Reshaping an antibody against a Paenibacillus tail terminator

An aspartate sits on an exposed strand of our target, the tail terminator from Paenibacillus, with an arginine two places before it and another aspartate two places after. Our binder, an antibody Fv, covers this charged stretch and the hydrophobic surface nearby.

Here is the target, which may be one domain of the protein: MALISEIEAIEAFIRAKYPQASYEKQTVPEQPTPGLFVVRFLRDGRTLETGMHYRIDRDYQIIHFARYPEETMPVMSELSAAIYAEGGLPDVHMRFEGFGFAQPVLTENKIYATVGVLQTTVREMKPQRQYDKINHIHPRYV

Here is the starting antibody: VH: EVQLQQSGPELVKPGASVKMSCKASGYTLTDYGFHWVKQKPGQGLEWIGYIDSVLGIKKYNEKFKGKATLTSDKSSSTAYMELSSLTSEDSAVYYCARLDSGIYWGQGTLVTVSA VL: DIVMTQSPATLSVTPGDRVSLSCRASQSINRRLHWYRQKSHESPRLLIKYAAELESGIPSRFSGSGSGSDFTLSINSVEPEDVGVYYCQNSGPFTLTFGSGTKLEIK

A model of the two together, with the target as the first chain:
């Protein structure tokens, strides 16, 4: 599964709960607005779990902006509850391994940000040798 | 590729303050913050804190609150750490580090507190 | 607050030996456990991330295993250049937590 598809799936999960919020991927705008969510890839690791599967551990940052701390803390608390209740995103074969967030911080743009880290695991089938001859290219090798 | 260049060694007196820098250059310059780590001679690694210059987020190890102050300058991709009220316990090498797909470390700044 | 406990504190070996270094977390950290080696007068160098993924440029004699709270770094045939202090490290949202280190020495 491509990394961008996973970010889109996480974003869709949040959007189902906050459909009126605005969303950005990876890049924090220079002038973030109250109500914005940003989903950012942080880091990953890939391990051969069996002869047929890679285990991919990925960490994502979820940032929520608001005018006041009272507006973003409840949002992130509700999101945390939803993450733990859902447990994963089956359509992208993702499990949620954990989520934690920090107290809101005042940004230099004079609005507050609450930042959380979502820990995930995805399993991905190892490409079959027979299909490698047909240019079924495995999306990641590093 | 990514390089973290830290300021040079400091010899300072007890009670003074010192400010050191960590400048990032190379392939991936933005969006990630800086960690600071202390290592006394012959001892292990101790996390001091984190600063994200894009968001202005600062997080401190409780042990270093009041001792260390983290700031940054986005335009120069430089993070700073100031240590105040120096004592001999502050004599150490101080590293900066960045988190991304491969963690990068600065070369360290030696601080020696001597009367 | 997670505490990382490494053992042994010091390991003296002969080149060619197979060695294992232990790291225990005070609570489950899944596989968010990374291993570093620090040679004398150098910055720490990442060896293994996420318990088991070997970092690019690190020799294949290094391997990692474990999940949850118990982790092992193995060197299947120690070479003289492997002398140094080995640290395990866990990352929180904005935090780094290090173990106390295991010093690897050559007899």
């Amino acid at each position: 599964m491509a990394l961008i598809s996973e970010i889109e799936a996480i974003e869709a999960f949040i959007r189902a709960k906050y459909p009126q919020a605005s969303y950005e991927k990876q890049t924090v705008p220079e002038q973030p607005t109250p109500g914005l969510f940003v989903v950012r890839f942080l880091r990953d690791g890939r391990t051969l779990e069996t002869g047929m599967h890679y285990r991919i551990d990925r960490d994502y940052q979820i940032i929520h902006f608001a005018r006041y701390p009272e507006e973003t803390m409840p949002v992130m608390s509700e999101l945390s509850a939803a993450i733990y209740a859902e447990g994963g995103l089956p359509d992208v074969h993702m499990r949620f391994e954990g989520f934690g967030f920090a107290q809101p911080v005042l940004t230099e743009n004079k609005i507050y940000a609450t930042v959380g880290v979502l820990q995930t695991t995805v399993r991905e089938m190892k490409p079959q040798r027979q299909y490698d001859k047909i240019n079924h290219i495995h999306p990641r090798y590093v | 590729e990514v390089q973290l260049q830290q300021s040079g060694p400091e010899l300072v007196k007890p009670g003074a303050s010192v400010k050191m820098s960590c400048k990032a250059s190379g392939y991936t310059l933005t969006d990630y913050g800086f960690h600071w780590v202390k290592q006394k001679p012959g001892q292990g690694l101790e996390w001091i804190g984190y600063i994200d210059s894009v968001l202005g987020i600062k997080k401190y190890n409780e042990k270093f609150k009041g001792k260390a102050t983290l700031t940054s300058d986005k335009s120069s991709s430089t993070a700073y750490m100031e240590l105040s009220s120096l004592t001999s316990e502050d004599s150490a090498v101080y590293y900066c580090a960045r988190l991304d797909s491969g963690i990068y470390w600065g070369q360290g700044t030696l601080v020696t507190v001597s009367a | 607050d997670i505490v990382m406990t490494q053992s042994p504190a010091t390991l003296s070996v002969t080149p060619g030996d197979r060695v294992s270094l232990s790291c225990r977390a005070s609570q489950s950290i899944n596989r968010r456990l990374h291993w570093y080696r620090q040679k004398s007068h150098e910055s720490p160098r990442l060896l293994i991330k996420y318990a088991a993924e070997l970092e690019s440029g690190i020799p294949s004699r290094f391997s990692g295993s474990g999940s949850g709270s118990d982790f092992t770094l193995s060197i299947n045939s120690v070479e003289p250049e492997d002398v140094g202090v080995y640290y395990c490290q866990n990352s929180g949202p904005f935090t780094l937590t290090f173990g106390s280190g295991t010093k690897l020495e050559i007899k």

Every structure is predicted, and every effect rests on a computed assessment of the interface, with nothing measured. Numbering runs sequentially along each chain, without an antibody numbering scheme. Each step mutates the current lead, the best design so far, and is judged against it.

We begin with heavy-chain L55→D and L99→F, plus light-chain Y50→P. Heavy-chain L55 rests on target I63 and F65, and heavy-chain L99 grazes target R43. The tyrosine lies across target R43, D44, G45 and D57 and hydrogen-bonds to D59. The combination is predicted to be very harmful. No reliable pose emerges, so we cannot assign blame, though a charge on a hydrophobic patch and the loss of a broad ring are both plausible costs.

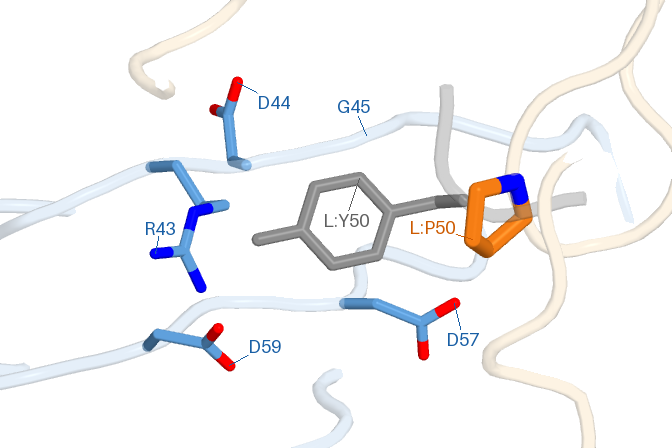
Light-chain Y50→P beside target R43, D44, G45, D57 and D59, with the old side chain gray, the new one orange and the target's residues blue. The close-ups each come from a single predicted structure, whose polar contacts are dashed; the description keeps to bonds found in a majority of the models.

Next comes light-chain R32→K. The arginine forms salt bridges with target D57, our opening aspartate, and D59, hydrogen-bonds to the backbone of R58 and T120, and leans on Q119. This mutation is predicted to be harmful. Lysine keeps only the Q119 contact. Light-chain Y50 also loses much of its packing, although it and light-chain E53 gain polar contacts with target R43. Positive charge alone apparently cannot replace arginine's branched array of hydrogen-bond donors.

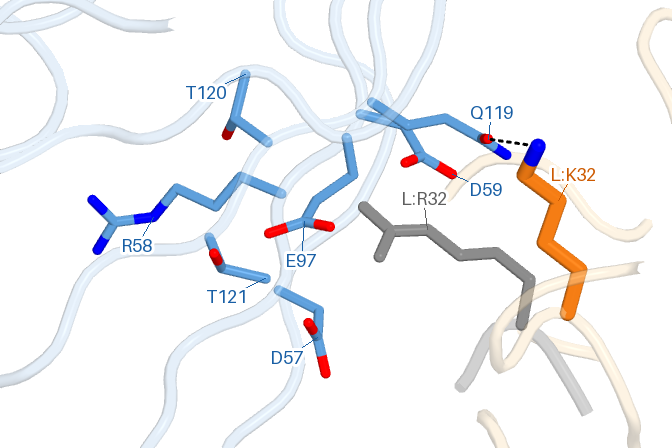
Light-chain R32→K beside target D57, R58, D59, Q119 and T120.

Now take light-chain P93→K, where the proline touches target V117. The prediction is that this is helpful, and it becomes the current lead. Lysine lies along target F99, G100, V117 and Q119, while light-chain N30 gains a hydrogen bond to target Q119 and light-chain A52 meets target T47. The longer side chain probably covers surface that proline cannot reach.

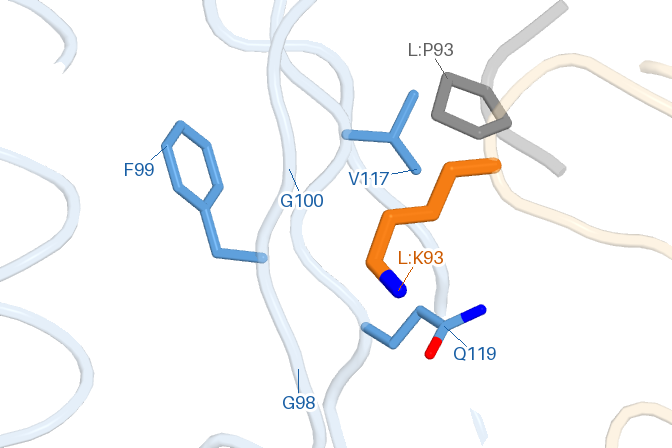
Light-chain P93→K beside target F99, G100, V117 and Q119.

Step four combines heavy-chain D52→S and I57→F with light-chain E53→K. The aspartate skims target R40 and Q61, the isoleucine sits on V105 and V115, and the glutamate rests against G45 and R46, bonding to the latter's backbone. Together they are predicted to be harmless, with no gain, so the lead stands. Phenylalanine adds target A102, serine has no lasting contact, and lysine only brushes R46 and T47. Small gains and losses may cancel.

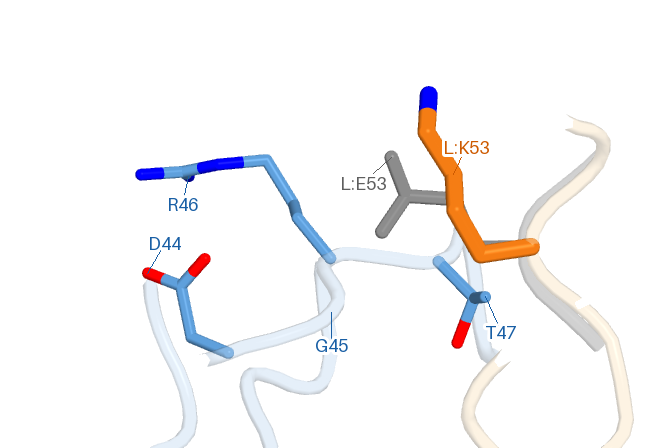
Light-chain E53→K beside target G45, R46 and T47.

With light-chain R32→H, we again replace the arginine that bridges target D57 and D59. Here the predicted effect is very harmful, and the complex has no dependable pose. Histidine is shorter and mostly neutral, so it presumably cannot sustain those salt bridges.

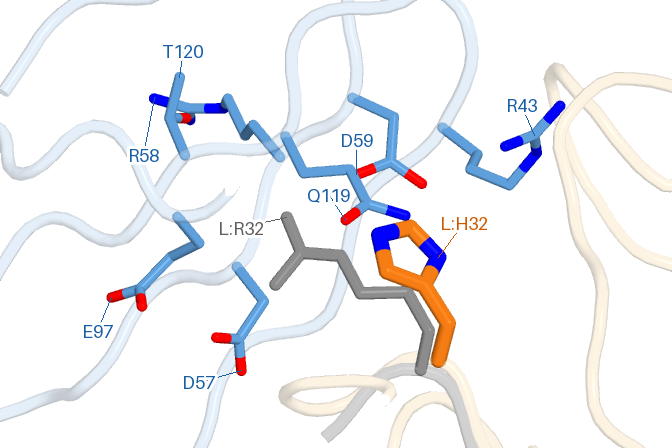
Light-chain R32→H, overlaid on the lead's pose, beside target D57, D59 and Q119.

Heavy-chain D31→E changes a residue whose backbone hydrogen-bonds to target R40. It is predicted to be neutral, and we keep the current lead. Glutamate makes the same bond, as we might expect when the contact uses the main chain.

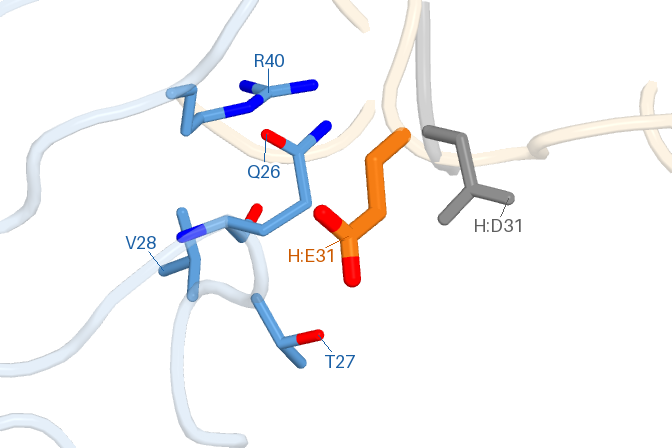
Heavy-chain D31→E beside target Q26, V28 and R40.

Step seven brings heavy-chain Y32→N and L55→F, with light-chain F94→Y. The original tyrosine hydrogen-bonds to target Q26 and the F41 backbone and touches L42. The leucine contacts target V28, I63 and F65, and the phenylalanine covers G100 through A102, V115 and V117. This set is predicted to be strongly harmful. Asparagine merely grazes target R40, while heavy-chain F55 keeps the leucine's partners. Light-chain Y94 bonds to the target V115 backbone but leaves G100 and F101, and light-chain N30 and K93 lose target Q119. Any of these losses could contribute.

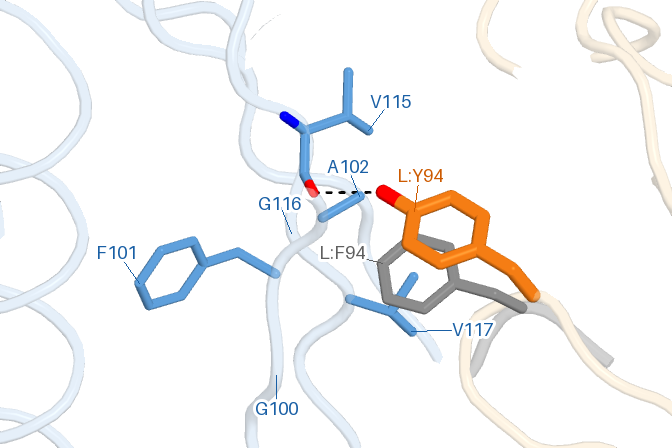
Light-chain F94→Y beside target G100, F101, A102, V115 and V117.

What about light-chain E53→Q, at the glutamate lying against target G45 and R46? The mutation is predicted to be harmless, but is not carried forward. Glutamine preserves that packing and the hydrogen bond to the R46 backbone, suggesting that the negative charge is dispensable.

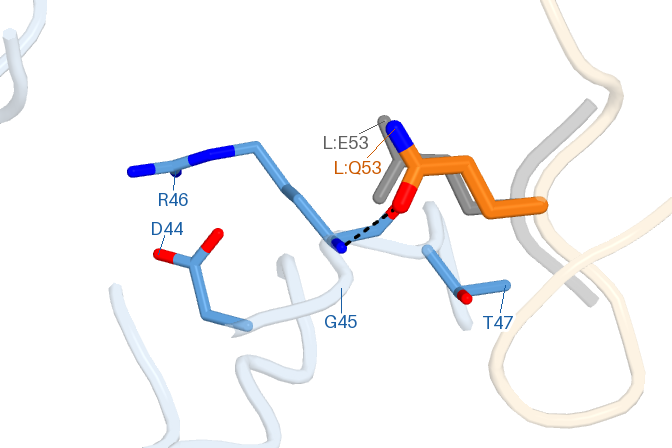
Light-chain E53→Q beside target G45 and R46.

We move to heavy-chain Y32→H and D100→N, with light-chain K93→F. The tyrosine engages target Q26, F41 and L42, the aspartate forms a salt bridge with R43, and the lysine spans F99, G100, V117 and Q119. The predicted result is neutral, leaving the lead in place. Histidine and asparagine make only glancing contacts, while phenylalanine keeps the lysine's partners and adds target G98. Either the lost heavy-chain contacts matter little, or gains elsewhere offset them.

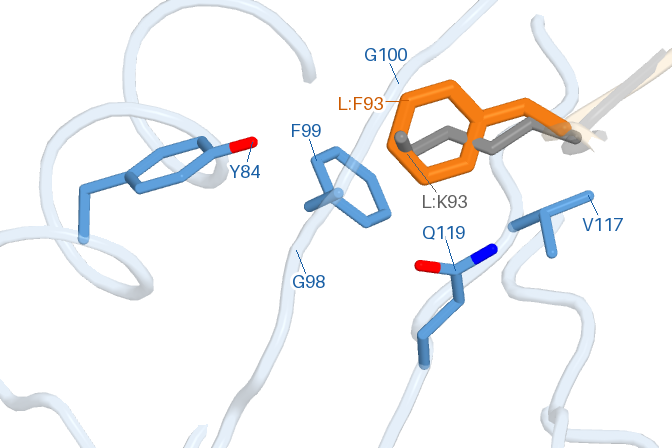
Light-chain K93→F beside target G98, F99, G100, V117 and Q119.

Step ten is light-chain R32→Y, at the arginine paired with target D57 and D59. Tyrosine is predicted to be very harmful, yielding no trustworthy pose. A bulky, uncharged ring seems a poor partner for these carboxylates.

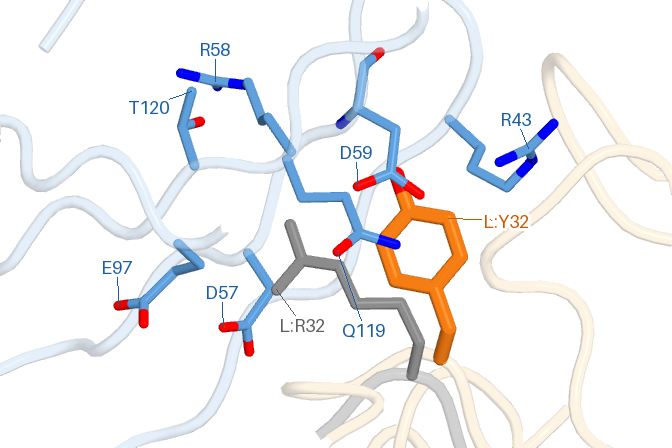
Light-chain R32→Y, overlaid on the lead's pose, beside target D57, D59 and Q119.

Now light-chain R32→H, E53→Q and K93→Y arrive together. The old residues contact, respectively, the target's aspartate pair, its G45 and R46, and the patch around its V117. The prediction is again very harmful. The pose shifts, and histidine hydrogen-bonds to target D59 and Q119 without salt bridges. Glutamine scarcely reaches target G45, while tyrosine touches V117 and bonds to the G100 backbone. Histidine is the likeliest cause, since it is very harmful alone and the glutamine alone is harmless.

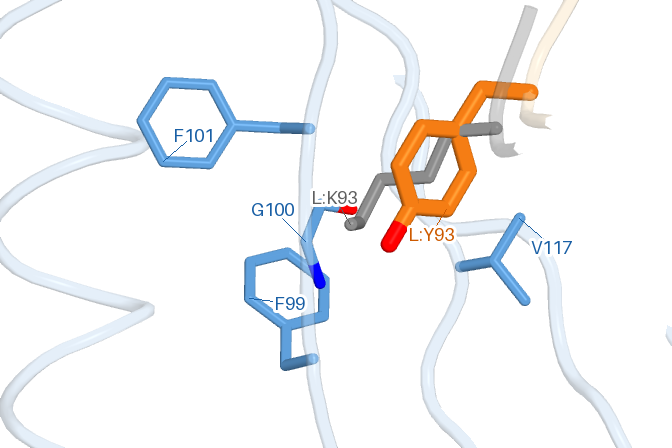
Light-chain K93→Y beside target G100 and V117, with the lead overlaid on the variant's pose.

Next we have heavy-chain L55→M with light-chain R31→Y and R32→M. The leucine sits on target V28, I63 and F65. Light-chain R31 pairs with target D57, hydrogen-bonds to T47 and lies against the like-charged R55, while its neighbouring arginine holds both aspartates. These mutations are predicted to be severely harmful. There is no credible pose to inspect, but removing both arginines probably leaves the acidic patch without a partner.

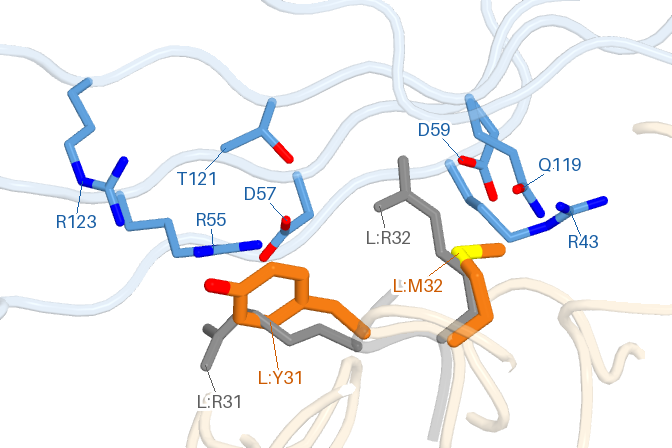
Light-chain R31→Y and R32→M, overlaid on the lead's pose, beside target R55, D57 and D59.

Step thirteen joins heavy-chain L99→A to light-chain Y50→K and F94→T. The leucine's backbone hydrogen-bonds to target R43, the tyrosine covers R43 through G45 and D57, and the phenylalanine covers the patch around A102 and V115. A very harmful effect is predicted, and the antibody cannot be placed with confidence. Losing both aromatic surfaces is a reasonable explanation, though neither loss is tested alone.

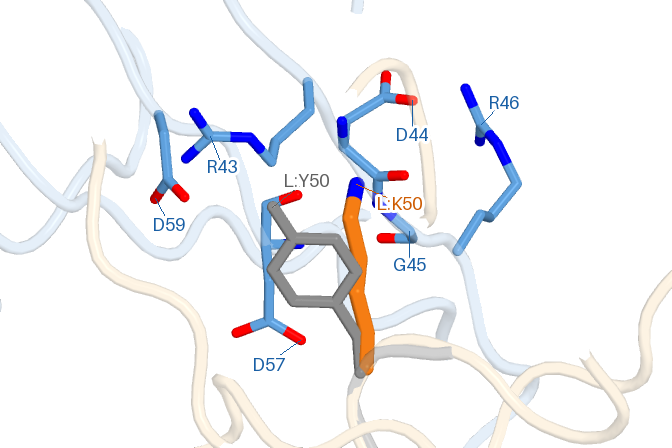
Light-chain Y50→K, overlaid on the lead's pose, beside target R43, D44, G45, D57 and D59.

Consider light-chain S91→Q, where serine hardly reaches target Q119. This is predicted to be helpful, and it joins light-chain K93 in the current lead. Glutamine settles against target R43, and light-chain R31 gains packing on target D57, although light-chain N30 loses its hydrogen bond to target Q119. The added length probably fills space that serine leaves open.

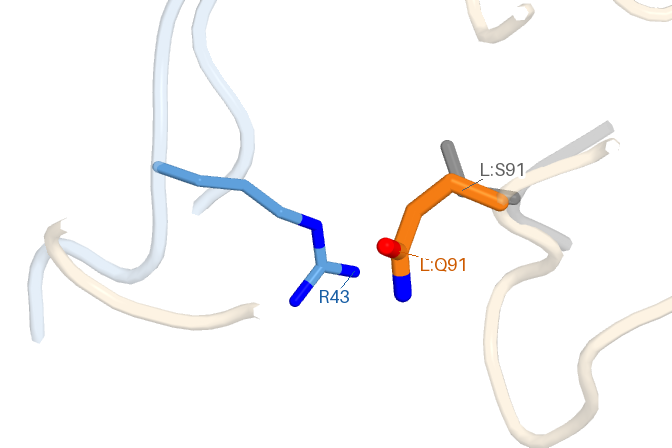
Light-chain S91→Q beside target R43.

From there we try heavy-chain S101→D with light-chain R32→Y and Q91→T. The serine shares a backbone-to-backbone hydrogen bond with target L42, the arginine bridges D57 and D59, and the glutamine rests on R43. The trio is predicted to be very harmful and gives no reliable pose. The tyrosine could suffice to explain this, given its effect alone.

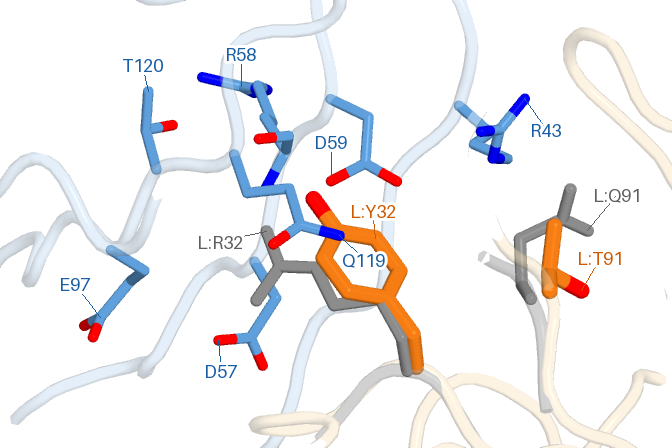
Light-chain R32→Y and Q91→T, overlaid on the lead's pose, beside target R43, D57 and D59.

Step sixteen combines heavy-chain G33→L with light-chain N30→L and L96→V. The asparagine touches target E97, and the other two have no persistent target contact. The set is predicted to be helpful and is carried forward. Light-chain L30 lies against target E97 and Q119, heavy-chain L33 brushes target R43, and the valine still makes no steady contact. Heavy-chain D52 gains a salt bridge to target R40, and heavy-chain T30 meets target F41. Heavy-chain Y32 trades target F41 and L42 for a bond to the Q26 backbone, and heavy-chain D31 loses its bond to target R40. The benefit may be partly indirect, and no single mutation can claim it.

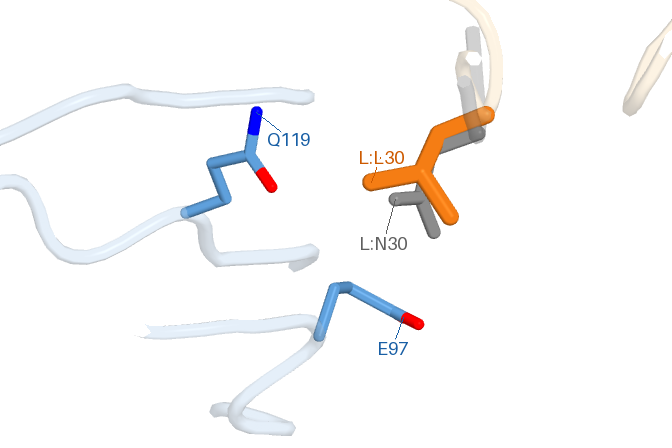
Light-chain N30→L beside target E97 and Q119.

This lead is our best design overall, with a predicted interface far better than the starting one. It carries heavy-chain G33→L and light-chain N30→L, S91→Q, P93→K and L96→V.

Here is its sequence: VH: EVQLQQSGPELVKPGASVKMSCKASGYTLTDYLFHWVKQKPGQGLEWIGYIDSVLGIKKYNEKFKGKATLTSDKSSSTAYMELSSLTSEDSAVYYCARLDSGIYWGQGTLVTVSA VL: DIVMTQSPATLSVTPGDRVSLSCRASQSILRRLHWYRQKSHESPRLLIKYAAELESGIPSRFSGSGSGSDFTLSINSVEPEDVGVYYCQNQGKFTVTFGSGTKLEIK

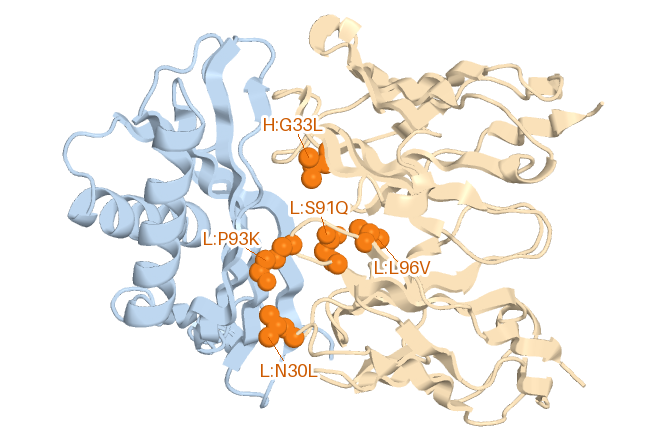
The final complex, with the target pale blue, the binder pale orange and the side chains that differ from the start as orange spheres.

So what does this target want? Above all, the predictions favor arginine at light-chain 32, facing target D57 and D59, with light-chain R31 alongside. They favor side chains with reach at light-chain 91 and 93: glutamine against target R43, and lysine, or perhaps phenylalanine, across the surface around target G100 and V117. The best model also keeps aromatic rings at light-chain 50 and 94 and leucine at heavy-chain 55 against target V28 and F65, though the evidence for these, and for leucine at light-chain 30, comes from combined mutations.

Heavy-chain 31 and light-chain 53 accept conservative changes. What the predictions discourage is replacing light-chain R32, even with lysine, and, less certainly, stripping away those light-chain rings or putting a charge against the hydrophobic patch at target F65.